# Designing a nanobody against an HTH hxlR-type protein

The surface in question is mostly helical, with a few loop residues, and mixes hydrophobic side chains with polar and charged ones. It belongs to an HTH hxlR-type domain-containing protein from Nitrosomonadaceae. Nothing here is measured: every structure and outcome is computed.

Target sequence: MDKQDQIYRSLCPVSCALDILGDKWTLLVLRDIIFMRKRYFREFLVSSEKIASNILSDRLKKLEAADIILRRQDPHNERRIIYAVTEKGLDLIPTILELLRWGAKYEVENSKHDELIRQFDLNPQILIAEIRSSLLIGRI

Starting nanobody: EVQLVESGGGLVQAGGSLGLSCSASGLIFRDYMMGWYRQAPGKQREFVARINDNGIITYADTVKGRFTISRDNAKNTVYLQMNSLKPEDTAVYYCSSSKDFVDFYWGQGTLVTVSS

Residues are numbered sequentially along each chain, not by an antibody scheme. Each variant is built on the running best, initially the starting nanobody, for which no reliable binding pose is predicted.

## Variant 1

Q: Is the K99->Q, F101->M variant predicted to be the better binder?

A: No, it is predicted worse. CDR3 loses a positive charge and an aromatic ring, but neither design docks convincingly, so contacts cannot explain the drop.

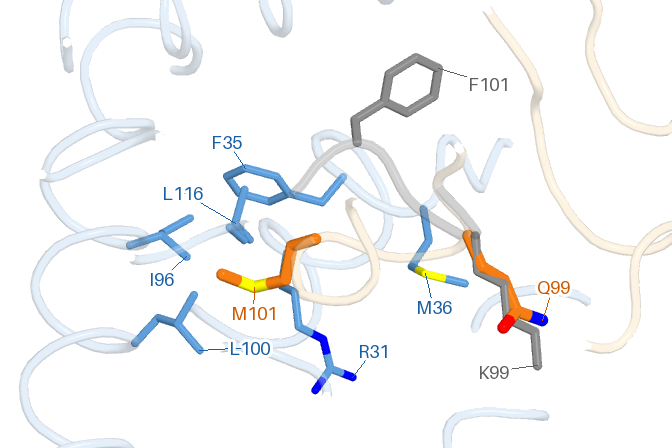
F101->M and K99->Q near target F35, M36 and L116, with the old binder laid onto the new pose (old side chains gray, new orange, target blue). Here and below, any dashes link polar atoms that lie close in one sampled model; the text counts only contacts that most of the models share.

## Variant 2

Q: Do I56->Q and T58->E weaken predicted binding?

A: Yes, they do. CDR2 becomes more polar and acidic, again without a dependable pose to interpret.

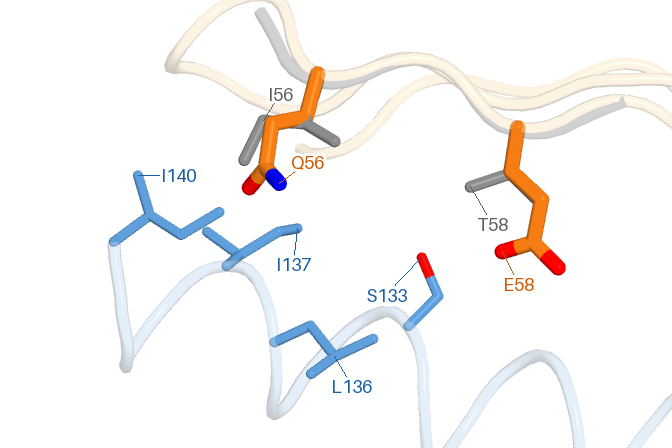
I56->Q and T58->E near target S133, L136 and I137, with the old binder laid onto the new pose.

## Variant 3

Q: Would the F101->L, F104->K variant be expected to bind better or worse than the running best?

A: Worse. CDR3 gives up both phenylalanines, and the binder's placement stays uncertain. The starting design remains the running best.

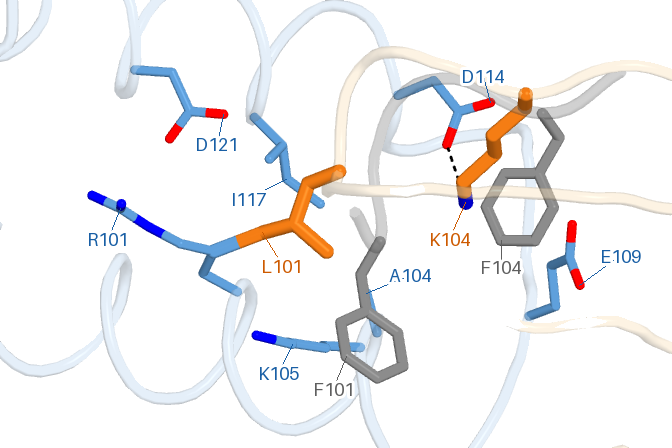
F101->L and F104->K near target R101, K105 and D114, with the old binder laid onto the new pose.

## Variant 4

Q: Could T58->S, D100->N and F101->W boost predicted affinity?

A: Yes, greatly, and this becomes the running best. A well-defined pose appears. In CDR3, W101 lies against target L116, L127, E130 and I131, while N100 rests on target M36. In CDR2, S58 hydrogen-bonds to target E130. Tryptophan's broad ring plausibly anchors the loop on this largely hydrophobic patch, though the three substitutions share the credit.

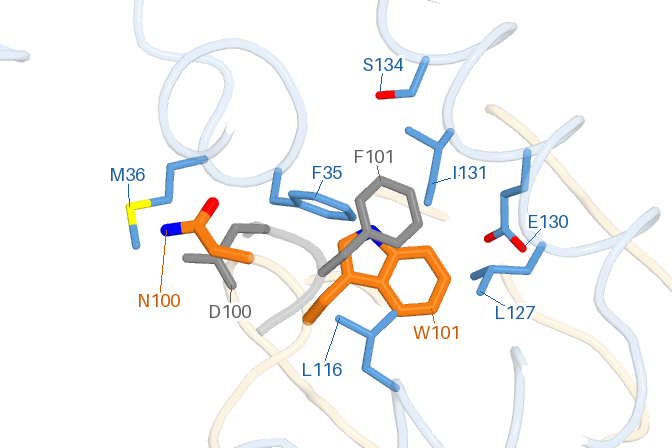
F101->W and D100->N with target M36, L116, L127, E130 and I131.

## Variant 5

Q: Briefly: R50->T, I56->E and Y59->M, and predicted binding?

A: They impair it severely, and the pose is no longer reliable. In CDR2, R50 had formed a salt bridge with target E130 and a hydrogen bond to Q119. I56 had covered target S133 and I137, while Y59 only grazed I126. Removing a positive charge and adding a negative one probably suits the region around E130 poorly.

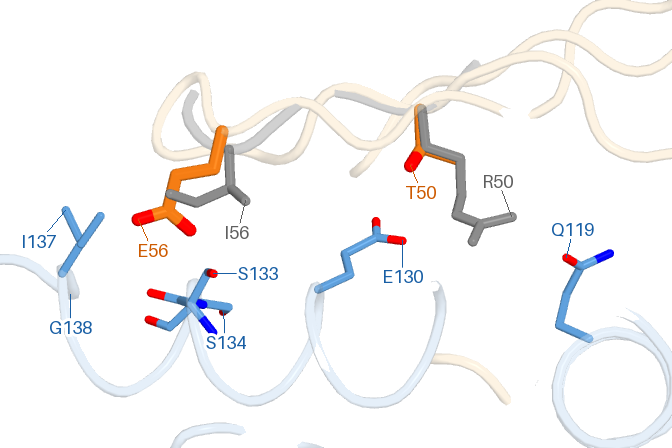
I56->E and R50->T near target Q119, E130, S133 and I137, with the variant laid onto the earlier pose.

## Variant 6

Q: Is the N52->Y, I56->W, D103->N variant predicted to bind better?

A: No, it is predicted worse. Y52 hydrogen-bonds to target E130, where N52 bonded to S134, and W56 spreads over more of that helix. However, N103 lacks D103's backbone hydrogen bond to target K112, and W101 leaves target L116 while gaining F35. The added contacts may not make up for these losses.

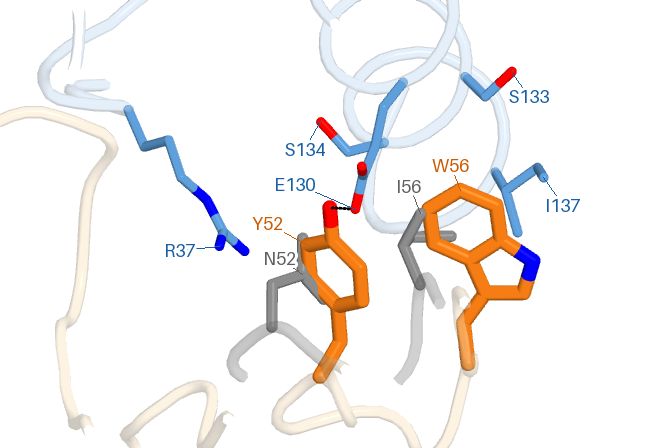
I56->W and N52->Y with target E130, S133, S134 and I137.

## Variant 7

Q: Do N100->V and V102->E weaken predicted binding?

A: Yes, sharply, leaving no trustworthy pose. N100 had rested on target M36 and V102 on target H113. A branched side chain and a new charge on either side of W101 may disturb how CDR3 sits.

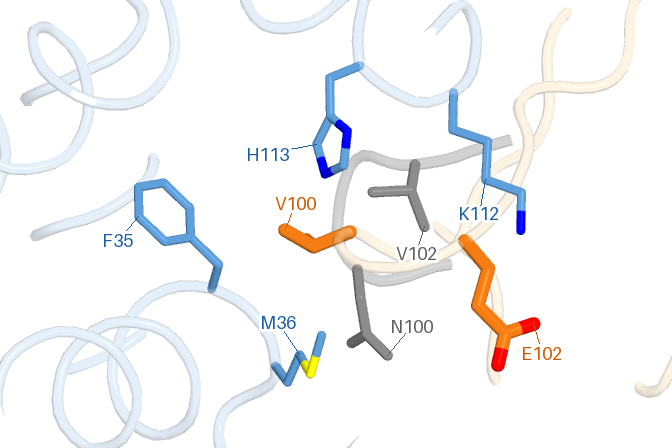
N100->V and V102->E near target M36, K112 and H113, with the variant laid onto the earlier pose.

## Variant 8

Q: Would the M33->F, I56->Y variant be expected to bind better or worse than the running best?

A: Better, so both substitutions carry forward. In CDR1, M33 only brushed target E130, whereas F33 presses against target R37 and S134. Y56 covers target E130 and S133 instead of S133 and I137. Flat rings may fit well against these polar side chains.

Hydrogen bonds also rearrange. Binder N52 switches from target S134 to S133, N54 gains the S133 backbone, and framework Y37 gains target E115, while S58 and D103 lose their bonds.

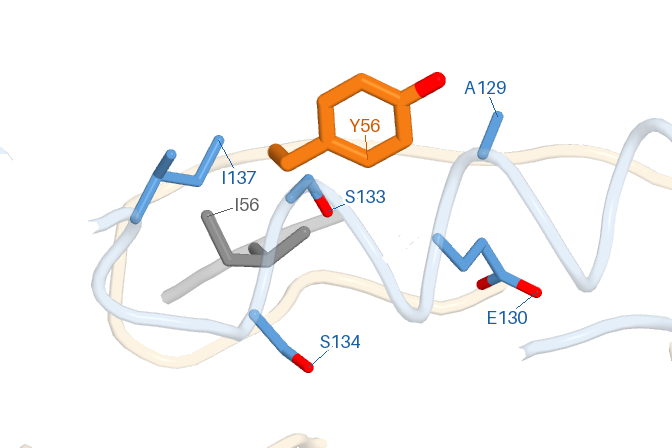
I56->Y with target E130, S133 and I137.

## Variant 9

Q: Could N52->L, S58->A and K99->R boost predicted affinity?

A: Yes, and this is the new running best. L52 trades a hydrogen bond to target S133 for packing against S134. A58 sits against target E130 as serine did, and R99 keeps the backbone hydrogen bond to target R37, which N100 now also touches. Shedding polar groups in CDR2 may make it easier to bury, but no substitution is tested alone.

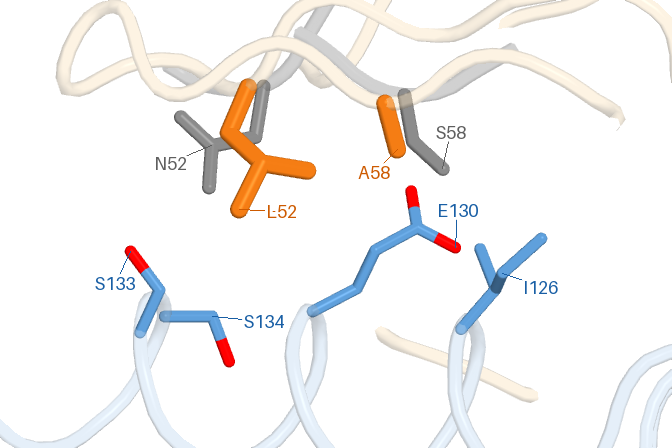
N52->L and S58->A with target E130, S133 and S134.

## Variant 10

Q: Briefly: N54->F, N100->F and W101->V, and predicted binding?

A: They impair it heavily, and no convincing pose remains. W101 had spanned target F35, L127, E130, I131 and S134, hydrogen-bonding to S134 and, through its backbone, to F35. Valine is probably too small for that role. Phenylalanines also replace N54, which bonded to the target S133 backbone, and N100, which lay on target M36 and R37.

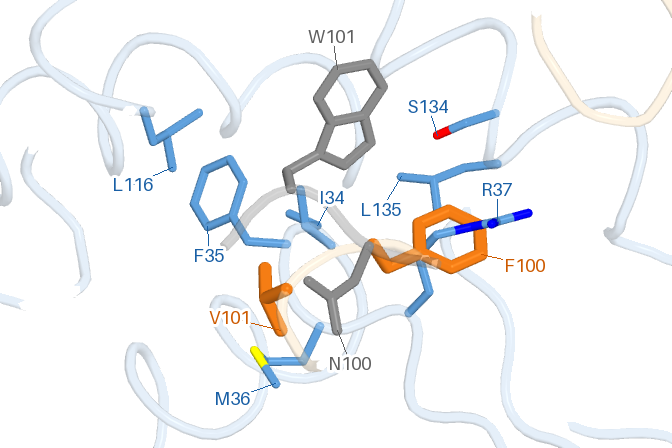
W101->V and N100->F near target F35, M36, R37 and S134, with the variant laid onto the earlier pose.

## Variant 11

Q: Is the N54->L, N100->L, W101->I variant predicted to be the better binder?

A: No, it is predicted far worse, again without a reliable pose. These aliphatic side chains cannot donate hydrogen bonds, and isoleucine lacks tryptophan's breadth. Hydrophobicity alone seems insufficient here.

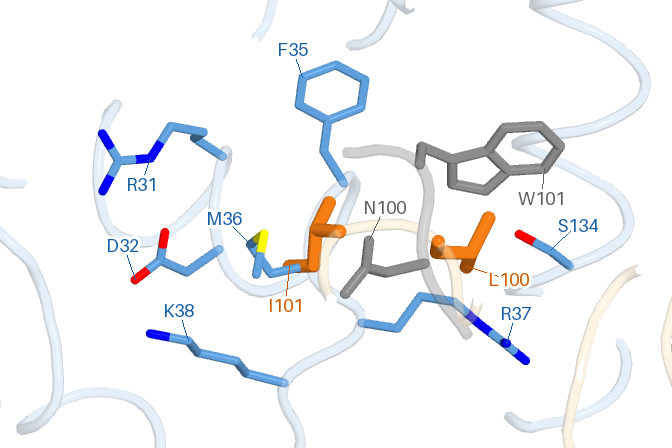
W101->I and N100->L near target F35, M36, R37 and S134, with the variant laid onto the earlier pose.

## Variant 12

Q: Do F33->Y, N54->S and F104->L weaken predicted binding?

A: Yes, they do. Y33 gains a hydrogen bond to target R37 but leaves S134. S54 loses the bond to the target S133 backbone and hardly reaches I137, while L104 only skims target E115, where F104 lay closely. The lost contacts probably outweigh the new bond.

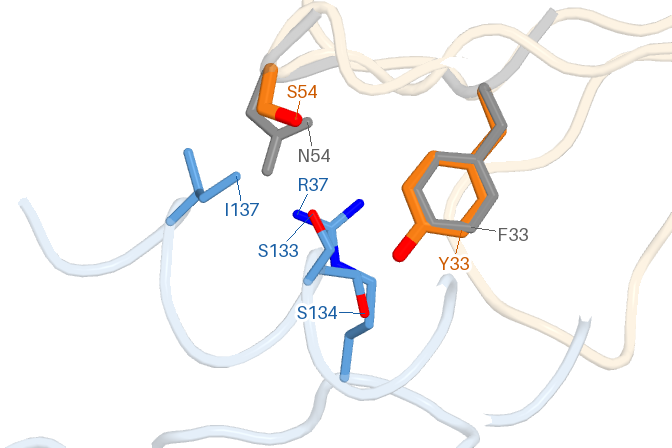
F33->Y and N54->S with target R37, S133, S134 and I137.

## Variant 13

Q: Would the Y59->V, R99->E variant be expected to bind better or worse than the running best?

A: Neither; about the same, so it is not carried forward. V59, like Y59, only grazes target I126. Position 99 bonds to target R37 through its own backbone, which likely explains why reversing the charge is tolerated.

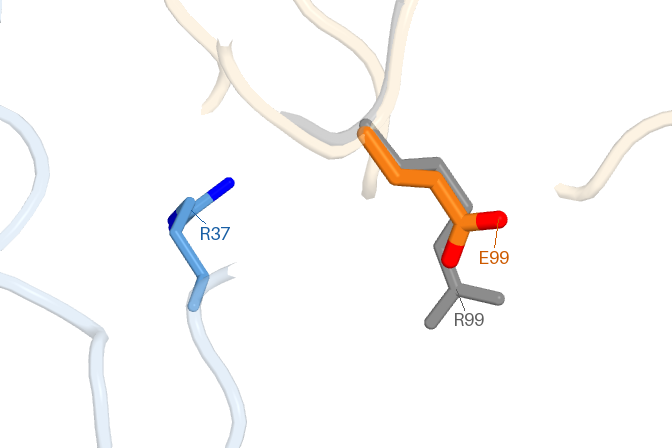
R99->E with target R37.

## Variant 14

Q: Could N100->S and W101->L boost predicted affinity?

A: No, they reduce it greatly. S100 keeps target M36 and R37 and adds a hydrogen bond to the F35 backbone. L101, however, touches only target E130 and I131, losing F35, L127 and S134. The smaller footprint at 101 is the likelier cause.

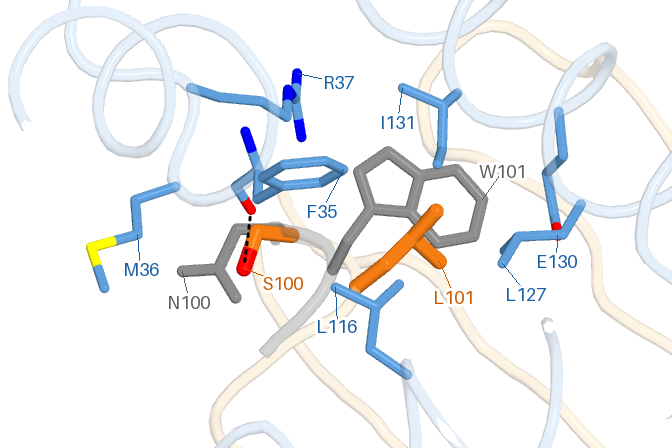
W101->L and N100->S with target F35, M36, L127, E130 and I131.

## Variant 15

Q: Briefly: F33->I, Y56->V and R99->N, and predicted binding?

A: They impair it greatly. I33 scarcely reaches target R37, V56 scarcely reaches target S133, and N100 slips off R37. Since N99 keeps its backbone bond, the missing rings are the more plausible explanation.

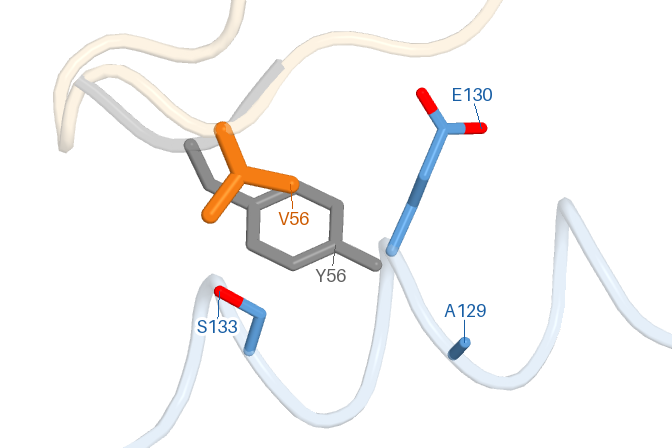
Y56->V with target A129, E130 and S133.

## Variant 16

Q: Is the F33->Q, R50->S variant predicted to bind better?

A: No, it is predicted much worse. Q33 makes only glancing contact with target R37, and S50 offers target E130 a hydrogen bond in place of a salt bridge. CDR3 also loses its backbone bonds to target F35 and R37, suggesting that the binder shifts.

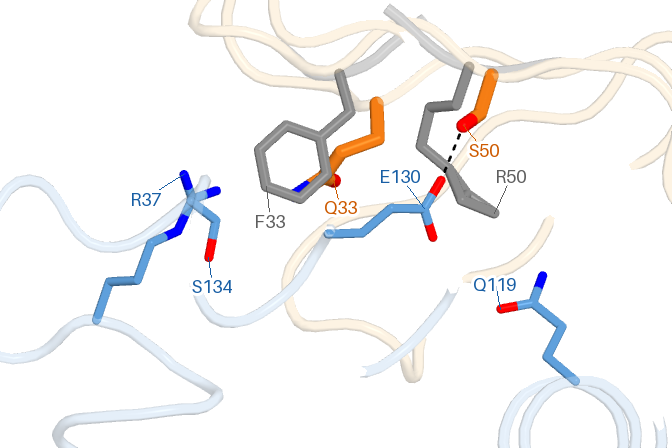
F33->Q and R50->S with target R37, E130 and S134.

## Variant 17

Q: Do F33->Q and R50->V weaken predicted binding?

A: Yes, by a wide margin. V50 touches target E130 but cannot pair with its charge, Q33 again only skims target R37, and W101 loses its backbone bond to target F35. Because Q33 accompanies both serine and valine at 50, the cost of losing arginine cannot be separated out.

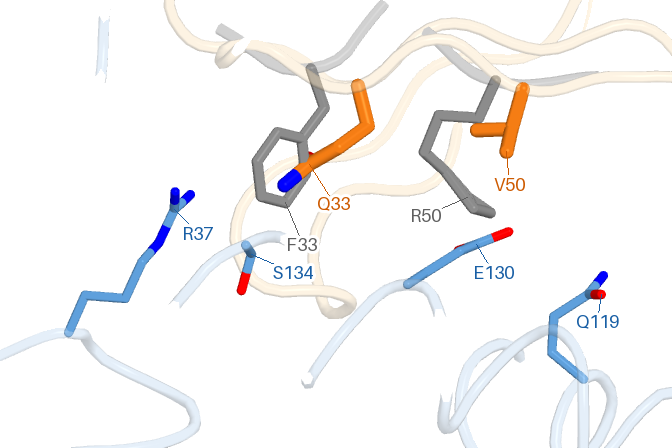
F33->Q and R50->V with target R37, E130 and S134.

## What this target wants

The overall best is variant 9, predicted to bind far better than the start. It carries M33->F, N52->L, I56->Y, T58->A, K99->R, D100->N and F101->W.

Final nanobody: EVQLVESGGGLVQAGGSLGLSCSASGLIFRDYFMGWYRQAPGKQREFVARILDNGYIAYADTVKGRFTISRDNAKNTVYLQMNSLKPEDTAVYYCSSSRNWVDFYWGQGTLVTVSS

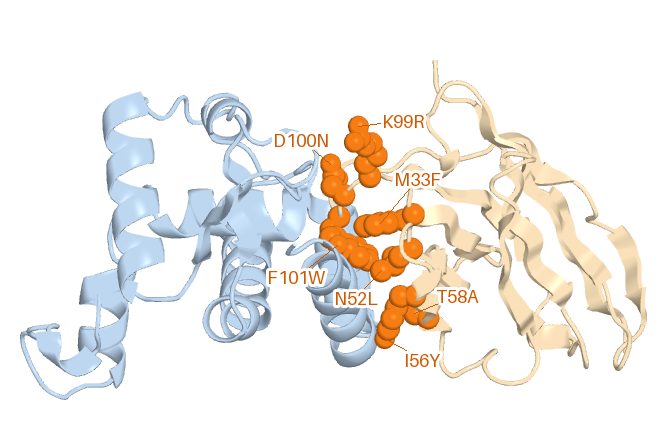
The final complex, with the target pale blue, the binder pale orange and side chains that differ from the start as orange spheres.

Because substitutions come in groups, each preference is an inference. The predictions favor tryptophan at binder position 101, bridging target F35 and the helix from L127 to S134. Beside it, they favor N100 on target M36 and R37, with V102 against target M36, K112 and H113.

They also favor phenylalanine at 33 against target R37 and S134, and tyrosine at 56 over target E130 and S133. Nearby, nonpolar L52 and small A58 fit, and N54 supplies a hydrogen bond to the target backbone.

Charges are complementary in the final model: binder R50 pairs with target E130, D53 with target R37, and framework R45 with target E115, which F104 also covers. The D53 and R45 pairings are untested. Positions 59 and 99 appear tolerant.

The predictions argue against aliphatic replacements for the rings at 33, 56 and 101, against removing R50, and against glutamate at 56 or 102. Extra bulk is no guarantee either, since the variant with Y52 and W56 is predicted worse despite its broader contact.